# Fitting a nanobody to a loop and helix on a HicA toxin

An arginine on a loop is the most distinctive residue of this site, offering a positive charge, hydrogen bond donors and a flat face to pack against. Nearby are a few strands and a helix that presents a leucine among polar neighbours. The target is a bacterial HicA family toxin from a type II toxin-antitoxin system, and the binder is a 120-residue nanobody.

Target: MKLPRDLTGDELLRGLKRIGYLLERQAGSHMILKCDSPRTHSVTVPNHKPIKVGTLSSILHEIALQRSLSVEALLGELKL

Starting nanobody: QVQLVESGGGLVQAGGSLRLSCAASGFTSGITATGWYRQAPGKQRELVAAIHSDGRTKYADFVEGRFTISRGNAKNTVYLQMNSLSVEDTAVYYCATLRRVGEYHTYIYWGQGTQVTVSS

Structure prediction before any mutation:
């Protein structure tokens, strides 16, 4: 899987905002985002510079399944 | 902790059918979605189908109406009925589930995979 290298939490946040996620709160080193589409759900993104690749992969698969996408399709929507 | 076990894979001739099962065990309250993914050698893992807790389903375009995802009665089992199989469907099939724990945490769990091989 071709994941972005050296992606920061802020960069992932900007991509997620593009597709309907909003920062709801920040809890220490973690940002909690909320999205209402396709159903209301939350995702937690580490505010790291960068996000470790394994953590990024887990987050992306979580979001992709929430949205019924492959990770490749999700990355296309995020335009990172 | 959720454990997922896939079953139903195997060898089948082109045009044939298989029914995959994904059985969840352990602490299964809070499961919000289950999906089937597949990965052929040298290829990226790709979504095949998903079913959400409200019953909505989604299929990848390549499925073209040949597969059906469904949830078993009260057993925390999700099925993938695969009809009209072709050699291009050969892959390891994985189920994945999302489980929400409290307000802040969603976890993804993966099964070990089940091999589907379609011979011409």
């Amino acid at each position: 899987m071709k994941l972005p290298r050296d992606l920061t939490g802020d960069e992932l946040l900007r991509g997620l905002k593009r597709i309907g996620y909003l920062l709801e709160r920040q809890a220490g080193s973690h940002m909690i985002l909320k999205c209402d589409s396709p159903r209301t759900h939350s995702v937690t993104v580490p505010n790291h510079k960068p996000i470790k690749v394994g953590t990024l992969s887990s987050i992306l698969h979580e979001i992709a399944l929430q949205r019924s996408l492959s990770v490749e399709a999700l990355l296309g929507e995020l335009k990172l | 902790q959720v454990q997922l076990v896939e079953s139903g894979g195997g060898l089948v001739q082109a045009g044939g059918s298989l029914r995959l099962s994904c059985a969840a065990s352990g602490f299964t309250s809070g499961i919000t979605a289950t999906g089937w993914y597949r990965q052929a050698p040298g290829k990226q893992r790709e979504l095949v189908a998903a079913i959400h807790s409200d019953g909505r389903t989604k299929y990848a375009d390549f499925v073209e109406g040949r597969f059906t995802i469904s949830r078993g009665n009260a057993k925390n089992t999700v099925y993938l009925q695969m009809n009209s199989l072709s050699v291009e469907d050969t892959a390891v099939y994985y189920c994945a589930t999302l489980r929400r724990v409290g307000e802040y945490h969603t976890y993804i769990y993966w099964g070990q995979g089940t091999q589907v091989t379609v011979s011409s």

All structures and binding outcomes here are computed, and it would take experiments to confirm them. Numbering runs sequentially along each chain rather than following an antibody scheme. Each round edits the parent, meaning the best design so far.

## The CDRs facing target R39 and the helix

Round 1 combines T34E, L98T and E103D, and what they produce is weaker predicted binding. In the parent, CDR3 residue L98 rests against E62, L65 and Q66 on the target helix, E103 forms a salt bridge with target R25, and T34 in CDR1 grazes target L65. Threonine offers less hydrophobic surface than leucine, and aspartate has less reach than glutamate. Either could matter, but the variant has no reliable pose and the edits cannot be separated. The starting design stays the parent.

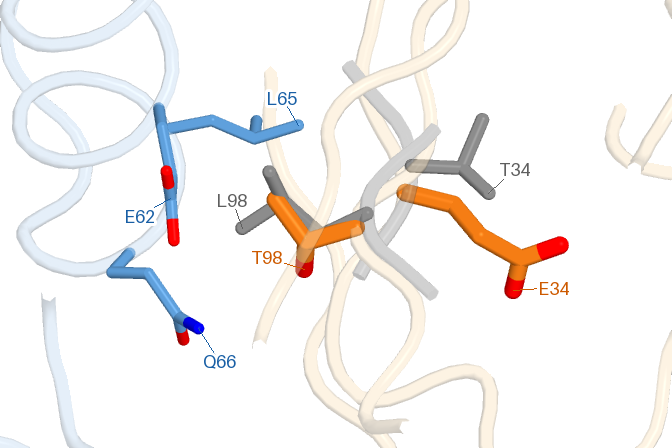
L98T and T34E beside target E62, L65 and Q66, with old side chains in gray, new ones in orange and target residues in blue. Here and below, any dashes link polar atoms that lie close in one sampled model; the description keeps to bonds found in a majority of the models.

Round 2 brings H52T, D54E and A96R, and the predicted outcome is a decline. In the parent's CDR2, H52 contacts target Q66 and hydrogen bonds to S68, while D54 pairs with target R39. Binder A96, in CDR3, just reaches target L65. The new contacts are uncertain. Threonine may fall short of the histidine's partners, glutamate may misplace the charge, or arginine may crowd the helix.

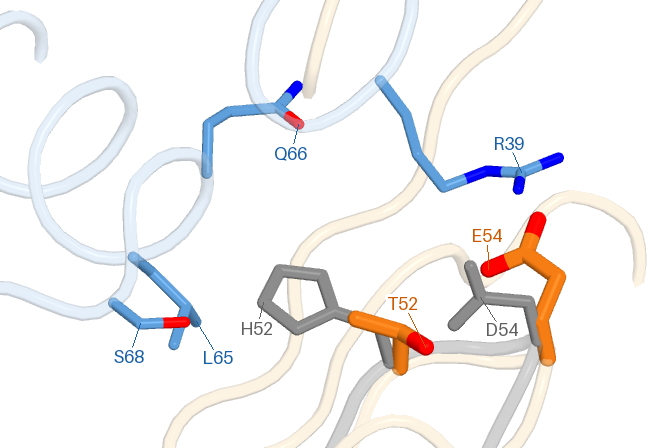
H52T and D54E overlaid on the parent's pose, with target R39, L65, Q66 and S68.

In round 3, the A50N variant is predicted to bind worse than the parent. This CDR2 alanine lightly brushes target L65 and S68. The asparagine cannot be placed with confidence, but a larger, polar group may not fit there, or may shed water without finding a hydrogen bond partner.

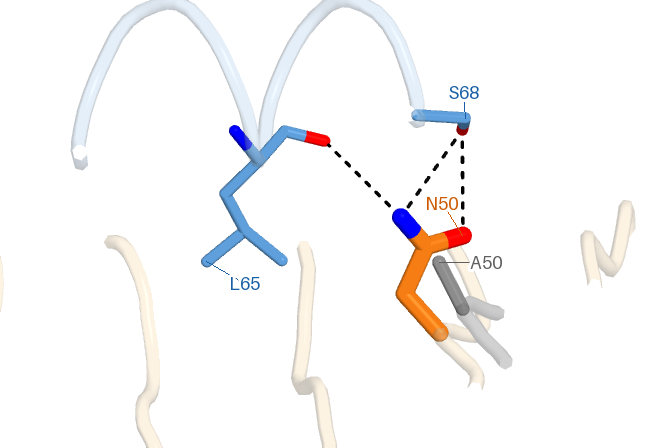
A50N near target L65 and S68.

What L98R produces in round 4 is weaker modelled binding. The binder's leucine lies across target E62, L65 and Q66. An arginine could in principle pair with that glutamate, yet no dependable complex emerges. The likely lesson is that this patch suits nonpolar packing, since even glutamate and glutamine have carbon stems to lean on.

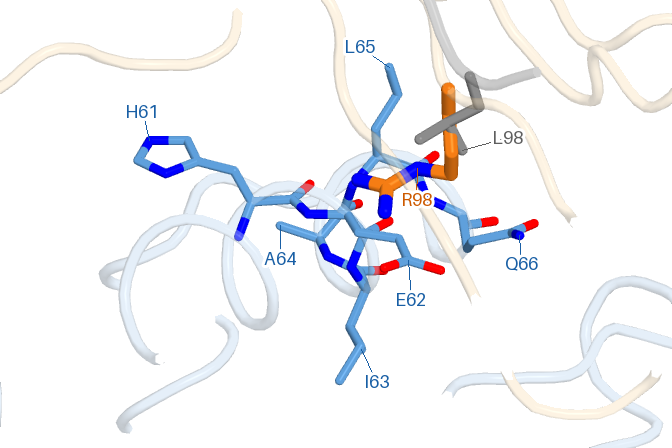
L98R overlaid on the parent's pose, along the target helix from H61 to Q66.

Round 5 makes the edit A33R in CDR1, and computed binding declines. The alanine makes only glancing contact with target L65, and the arginine's position is unresolved. Its bulk, or its positive charge in the neighbourhood of target R39, could be responsible.

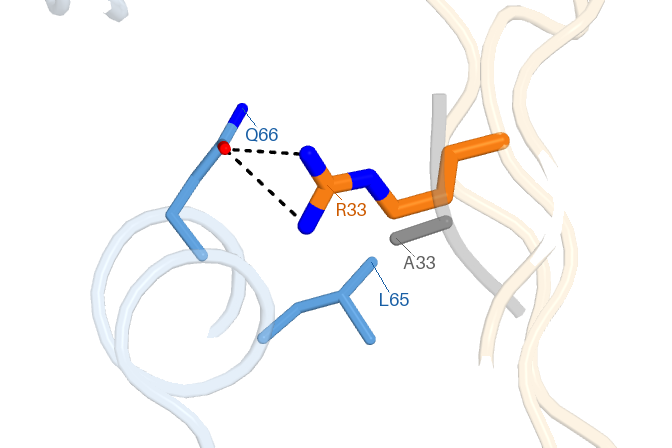
A33R beside target L65 and Q66.

According to the prediction, round 6's D54N variant binds worse than the parent. Binder D54 both packs against target R39 and forms a salt bridge with it. Asparagine has nearly the same shape without the charge, so even without a trustworthy pose, the result suggests that the charge matters. The parent is still the starting design.

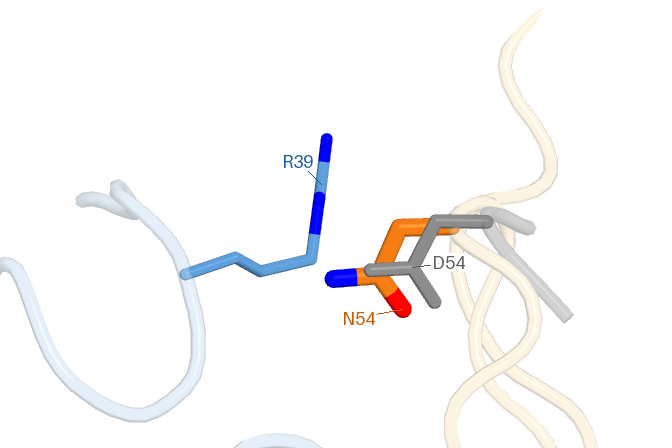
D54N next to target R39.

## CDR3 along the helix and strands

Round 7 combines A33N, T106Y and I108L, which produce tighter predicted binding. Where A33 only grazed target L65, N33 packs against it and hydrogen bonds to target R39 and to the backbone of L65 and Q66. In CDR3, T106 lay against target E62, whereas Y106 reaches R39, H41 and Q66. Binder L108 keeps the isoleucine's contact with target H61.

Elsewhere, binder Y104 gains packing with target K34, T40 and H41. Binder Y37 loses its hydrogen bond to the target L69 backbone, and binder L47 and H52 lose their packing with target S68 and Q66 respectively. A small amide that finds partners and a ring that spans strand and helix are both plausible gains, though no single edit can be credited. All three carry forward into the new parent.

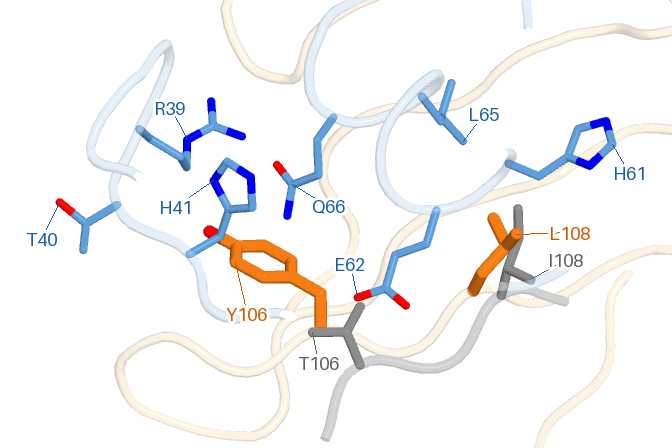
T106Y and I108L among target R39, T40, H41, H61, E62, L65 and Q66.

Round 8 makes the edit L98M, and the predicted outcome is a steep decline. In this parent, L98 sits against target L65 and Q66. Methionine is also hydrophobic, but it is longer, unbranched and more flexible, and the variant finds no convincing pose. The position seems to depend on shape as well as hydrophobicity.

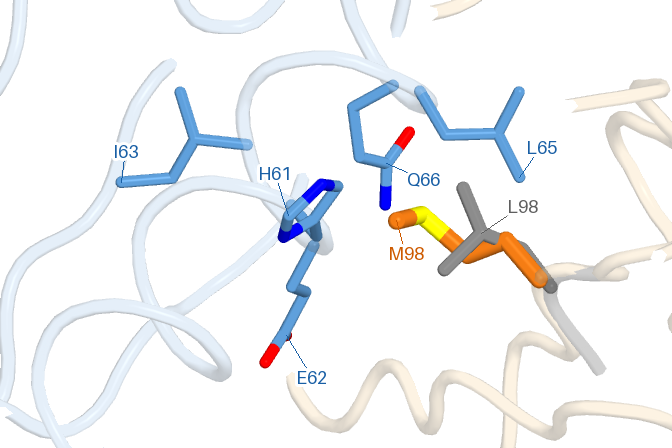
L98M overlaid on the parent's pose, with target H61, E62, L65 and Q66.

In round 9, the variant with T32E, Y106L and L108Y is predicted to bind far worse than the parent. Beforehand, binder T32 skims target R39, Y106 contacts target R39, H41 and Q66, and L108 meets target H61. The replacements cannot be located reliably. Leucine may cover too little at 106 and tyrosine may be too large at 108, while any benefit from an acid near R39 fails to rescue the combination.

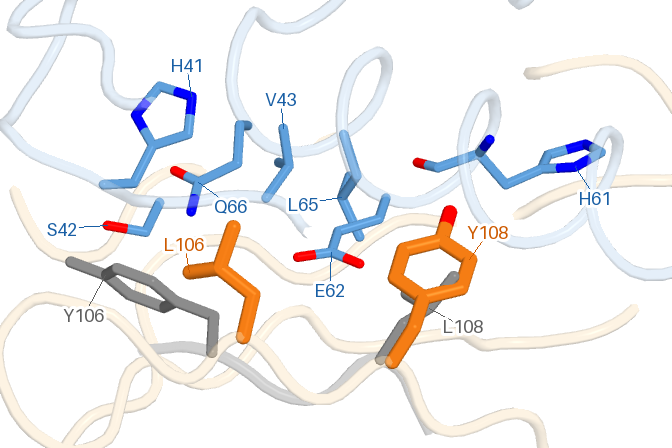
Y106L and L108Y overlaid on the parent's pose, with target H41, S42, H61, E62, L65 and Q66.

Round 10 introduces K58Y, E103R and Y106N, and modelled binding declines. In the parent, K58 in CDR2 leans on target S68, and E103 no longer has a steady partner. Losing the broad Y106 ring from target R39, H41 and Q66 is a reasonable suspect, but the variant's geometry is uncertain and the other edits may contribute. The round 7 design remains the parent.

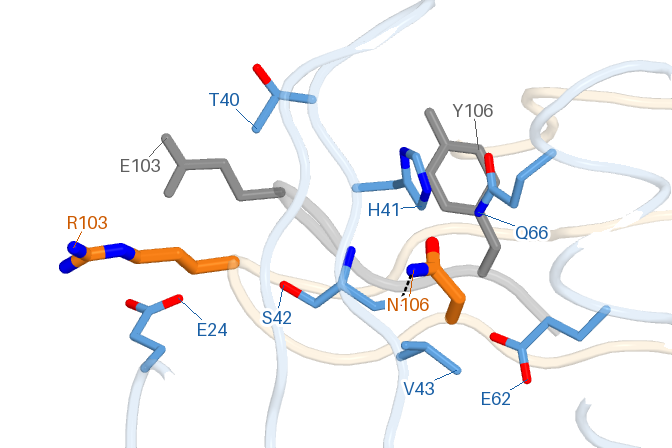
Y106N and E103R with target E24, T40, H41, S42, E62 and Q66.

## CDR1 and the contacts around target L65

What T28I produces in round 11 is tighter predicted binding. Neither threonine nor isoleucine at this CDR1 position keeps any contact with the target. Elsewhere, binder Y37 regains its hydrogen bond to the target L69 backbone, binder L47 trades target S70 for S68, and binder H52 picks up packing with target R39. Binder N33 loses its hydrogen bond to the target L65 backbone, and Y104 leaves target K34. An effect on loop shape is possible, but the contacts do not really explain the gain. T28I joins the parent.

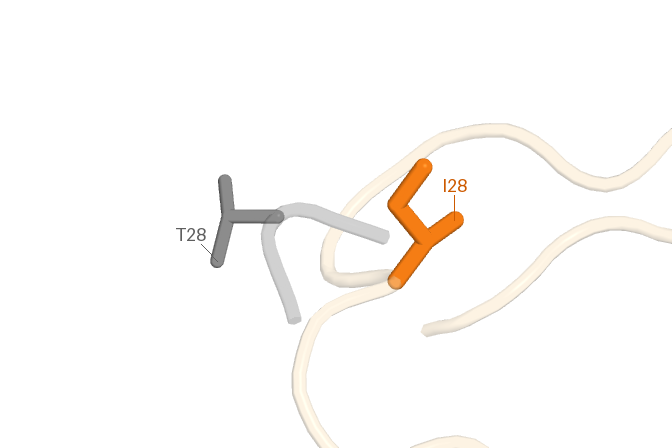
T28I with the earlier binder overlaid on the new pose and no target residue near enough to draw.

Round 12 makes the edit N33D, and computed binding falls sharply. In this parent, N33 packs against target L65. Aspartate is about the same size, but it is charged and its side chain cannot donate a hydrogen bond. With no credible pose to inspect, the inference is that a charge is costly beside that leucine and the nearby backbone carbonyls. Arginine's earlier result also fits a preference for a compact, neutral residue here.

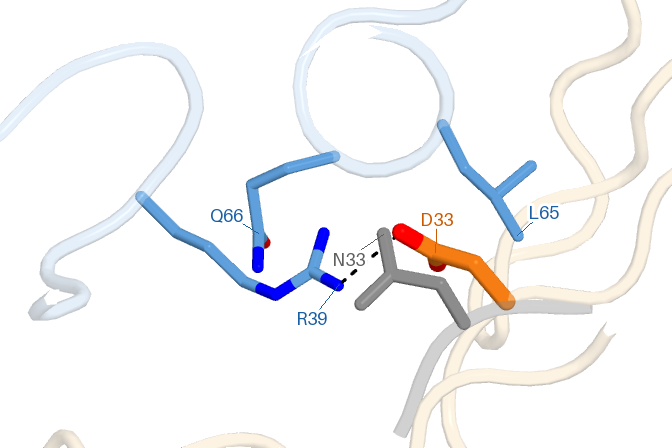
N33D with target R39, L65 and Q66.

According to the prediction, round 13's L108N variant binds far worse than the parent. Binder L108 lies against target H61, as the original isoleucine did. The asparagine's contacts are unresolved, but a polar amide probably makes a poor substitute for an aliphatic surface against the histidine.

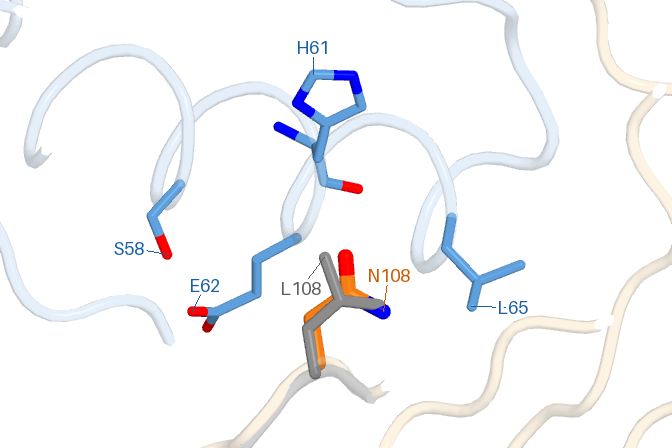
L108N overlaid on the parent's pose, with target S58, H61, E62 and L65.

In round 14, L98V produces much weaker predicted binding. The parent's leucine spans target E62, L65 and Q66. Valine is shorter and branches closer to the backbone, so it may not reach the helix, although the model offers no firm placement. Together with methionine and arginine, it points to a close fit for leucine.

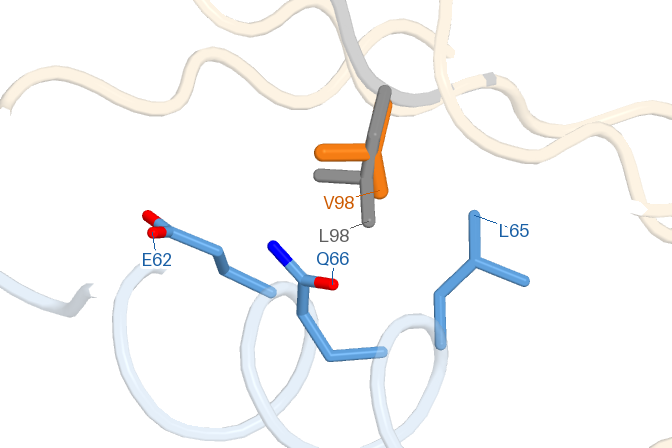
L98V overlaid on the parent's pose, facing target E62, L65 and Q66.

## CDR2 and the target loops

Round 15 makes the edit K58E, and the predicted outcome is a large decline. Here binder K58 packs against target S68 and hydrogen bonds to its backbone. Lysine can donate to a backbone carbonyl, whereas glutamate cannot and would tend to repel it. That is a plausible cause, though the variant's arrangement remains undetermined.

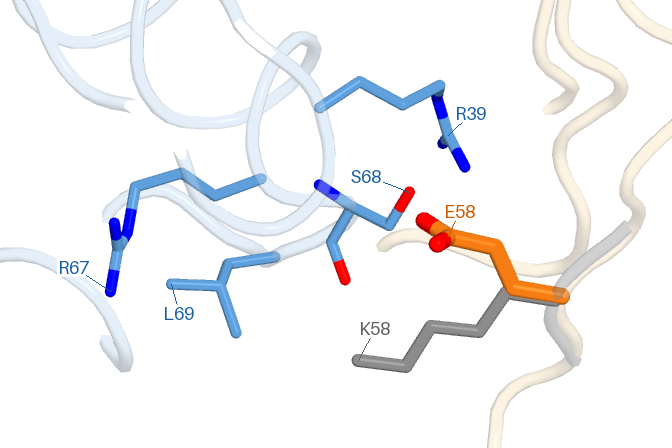
K58E overlaid on the parent's pose, with target R39, R67, S68 and L69.

In round 16, the R56G variant is predicted to bind better than the parent. Binder R56 holds a positive charge close to target R39. Glycine removes that side chain and makes only faint contact with R39, while binder D54 gains packing against it. Binder Q44 loses a hydrogen bond to the target M1 backbone. Relief of charge repulsion is the simplest reading, although glycine's backbone freedom could also help. R56G is carried forward.

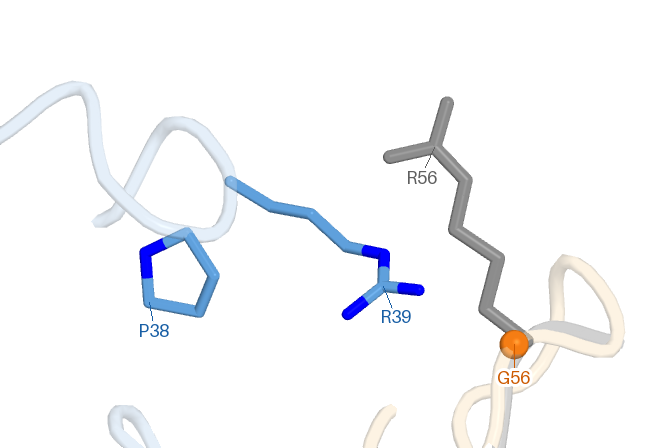
R56G beside target P38 and R39.

Round 17 combines K58Y, L98G and Y106N, and what they produce is much weaker modelled binding. In the parent, K58 contacts target S68, L98 covers target E62, L65 and Q66, and Y106 bridges target H41 and S42 to E62 and Q66. The variant has no well-defined pose. Removing both the leucine and the ring probably strips away much of the helix packing, but the loss cannot be assigned to one edit. None of them is kept.

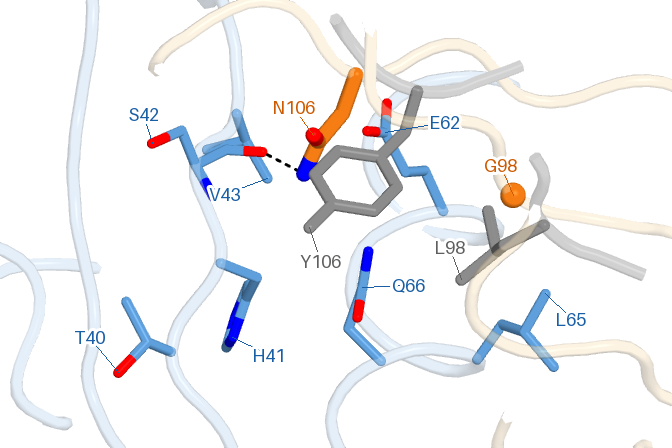
Y106N and L98G with target T40, H41, S42, E62, L65 and Q66.

## The assembled interface

The best design overall comes from round 16 and carries T28I, A33N, R56G, T106Y and I108L. It is predicted to bind far better than the starting nanobody, and its interface is modelled with confidence.

Final nanobody: QVQLVESGGGLVQAGGSLRLSCAASGFISGITNTGWYRQAPGKQRELVAAIHSDGGTKYADFVEGRFTISRGNAKNTVYLQMNSLSVEDTAVYYCATLRRVGEYHYYLYWGQGTQVTVSS

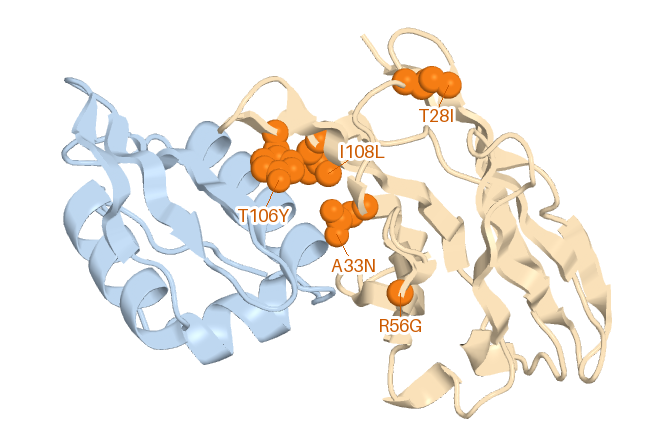
The whole final complex, with the target in pale blue, the binder in pale orange and side chains that differ from the start as orange spheres.

Along the target helix, the predictions favor closely fitted, uncharged side chains. Leucine at binder position 98 covers target E62, L65 and Q66, and even methionine or valine is a costly replacement. Leucine at 108 meets target H61, where asparagine does poorly. Asparagine at 33 suits target L65, while charged residues there are disfavored. Tyrosine at 106 links the helix to target H41 and S42, though its support comes only from combined edits.

Around target R39, the predictions favor a negative charge at binder 54 and glycine over arginine at 56, with H52 supplying a hydrogen bond and packing. They also favor lysine over glutamate at 58, beside target S68, and isoleucine at 28 for reasons that remain unclear. Binder Y104 on target R25, I32 and S42, along with framework residues Y37, Q44, L47 and W110, completes the modelled interface, but none of these is varied. For predicted binding, the main things to avoid are reshaping L98, putting polar groups in place of the binder leucines that face the helix, neutralizing D54 and leaving a positive charge next to target R39.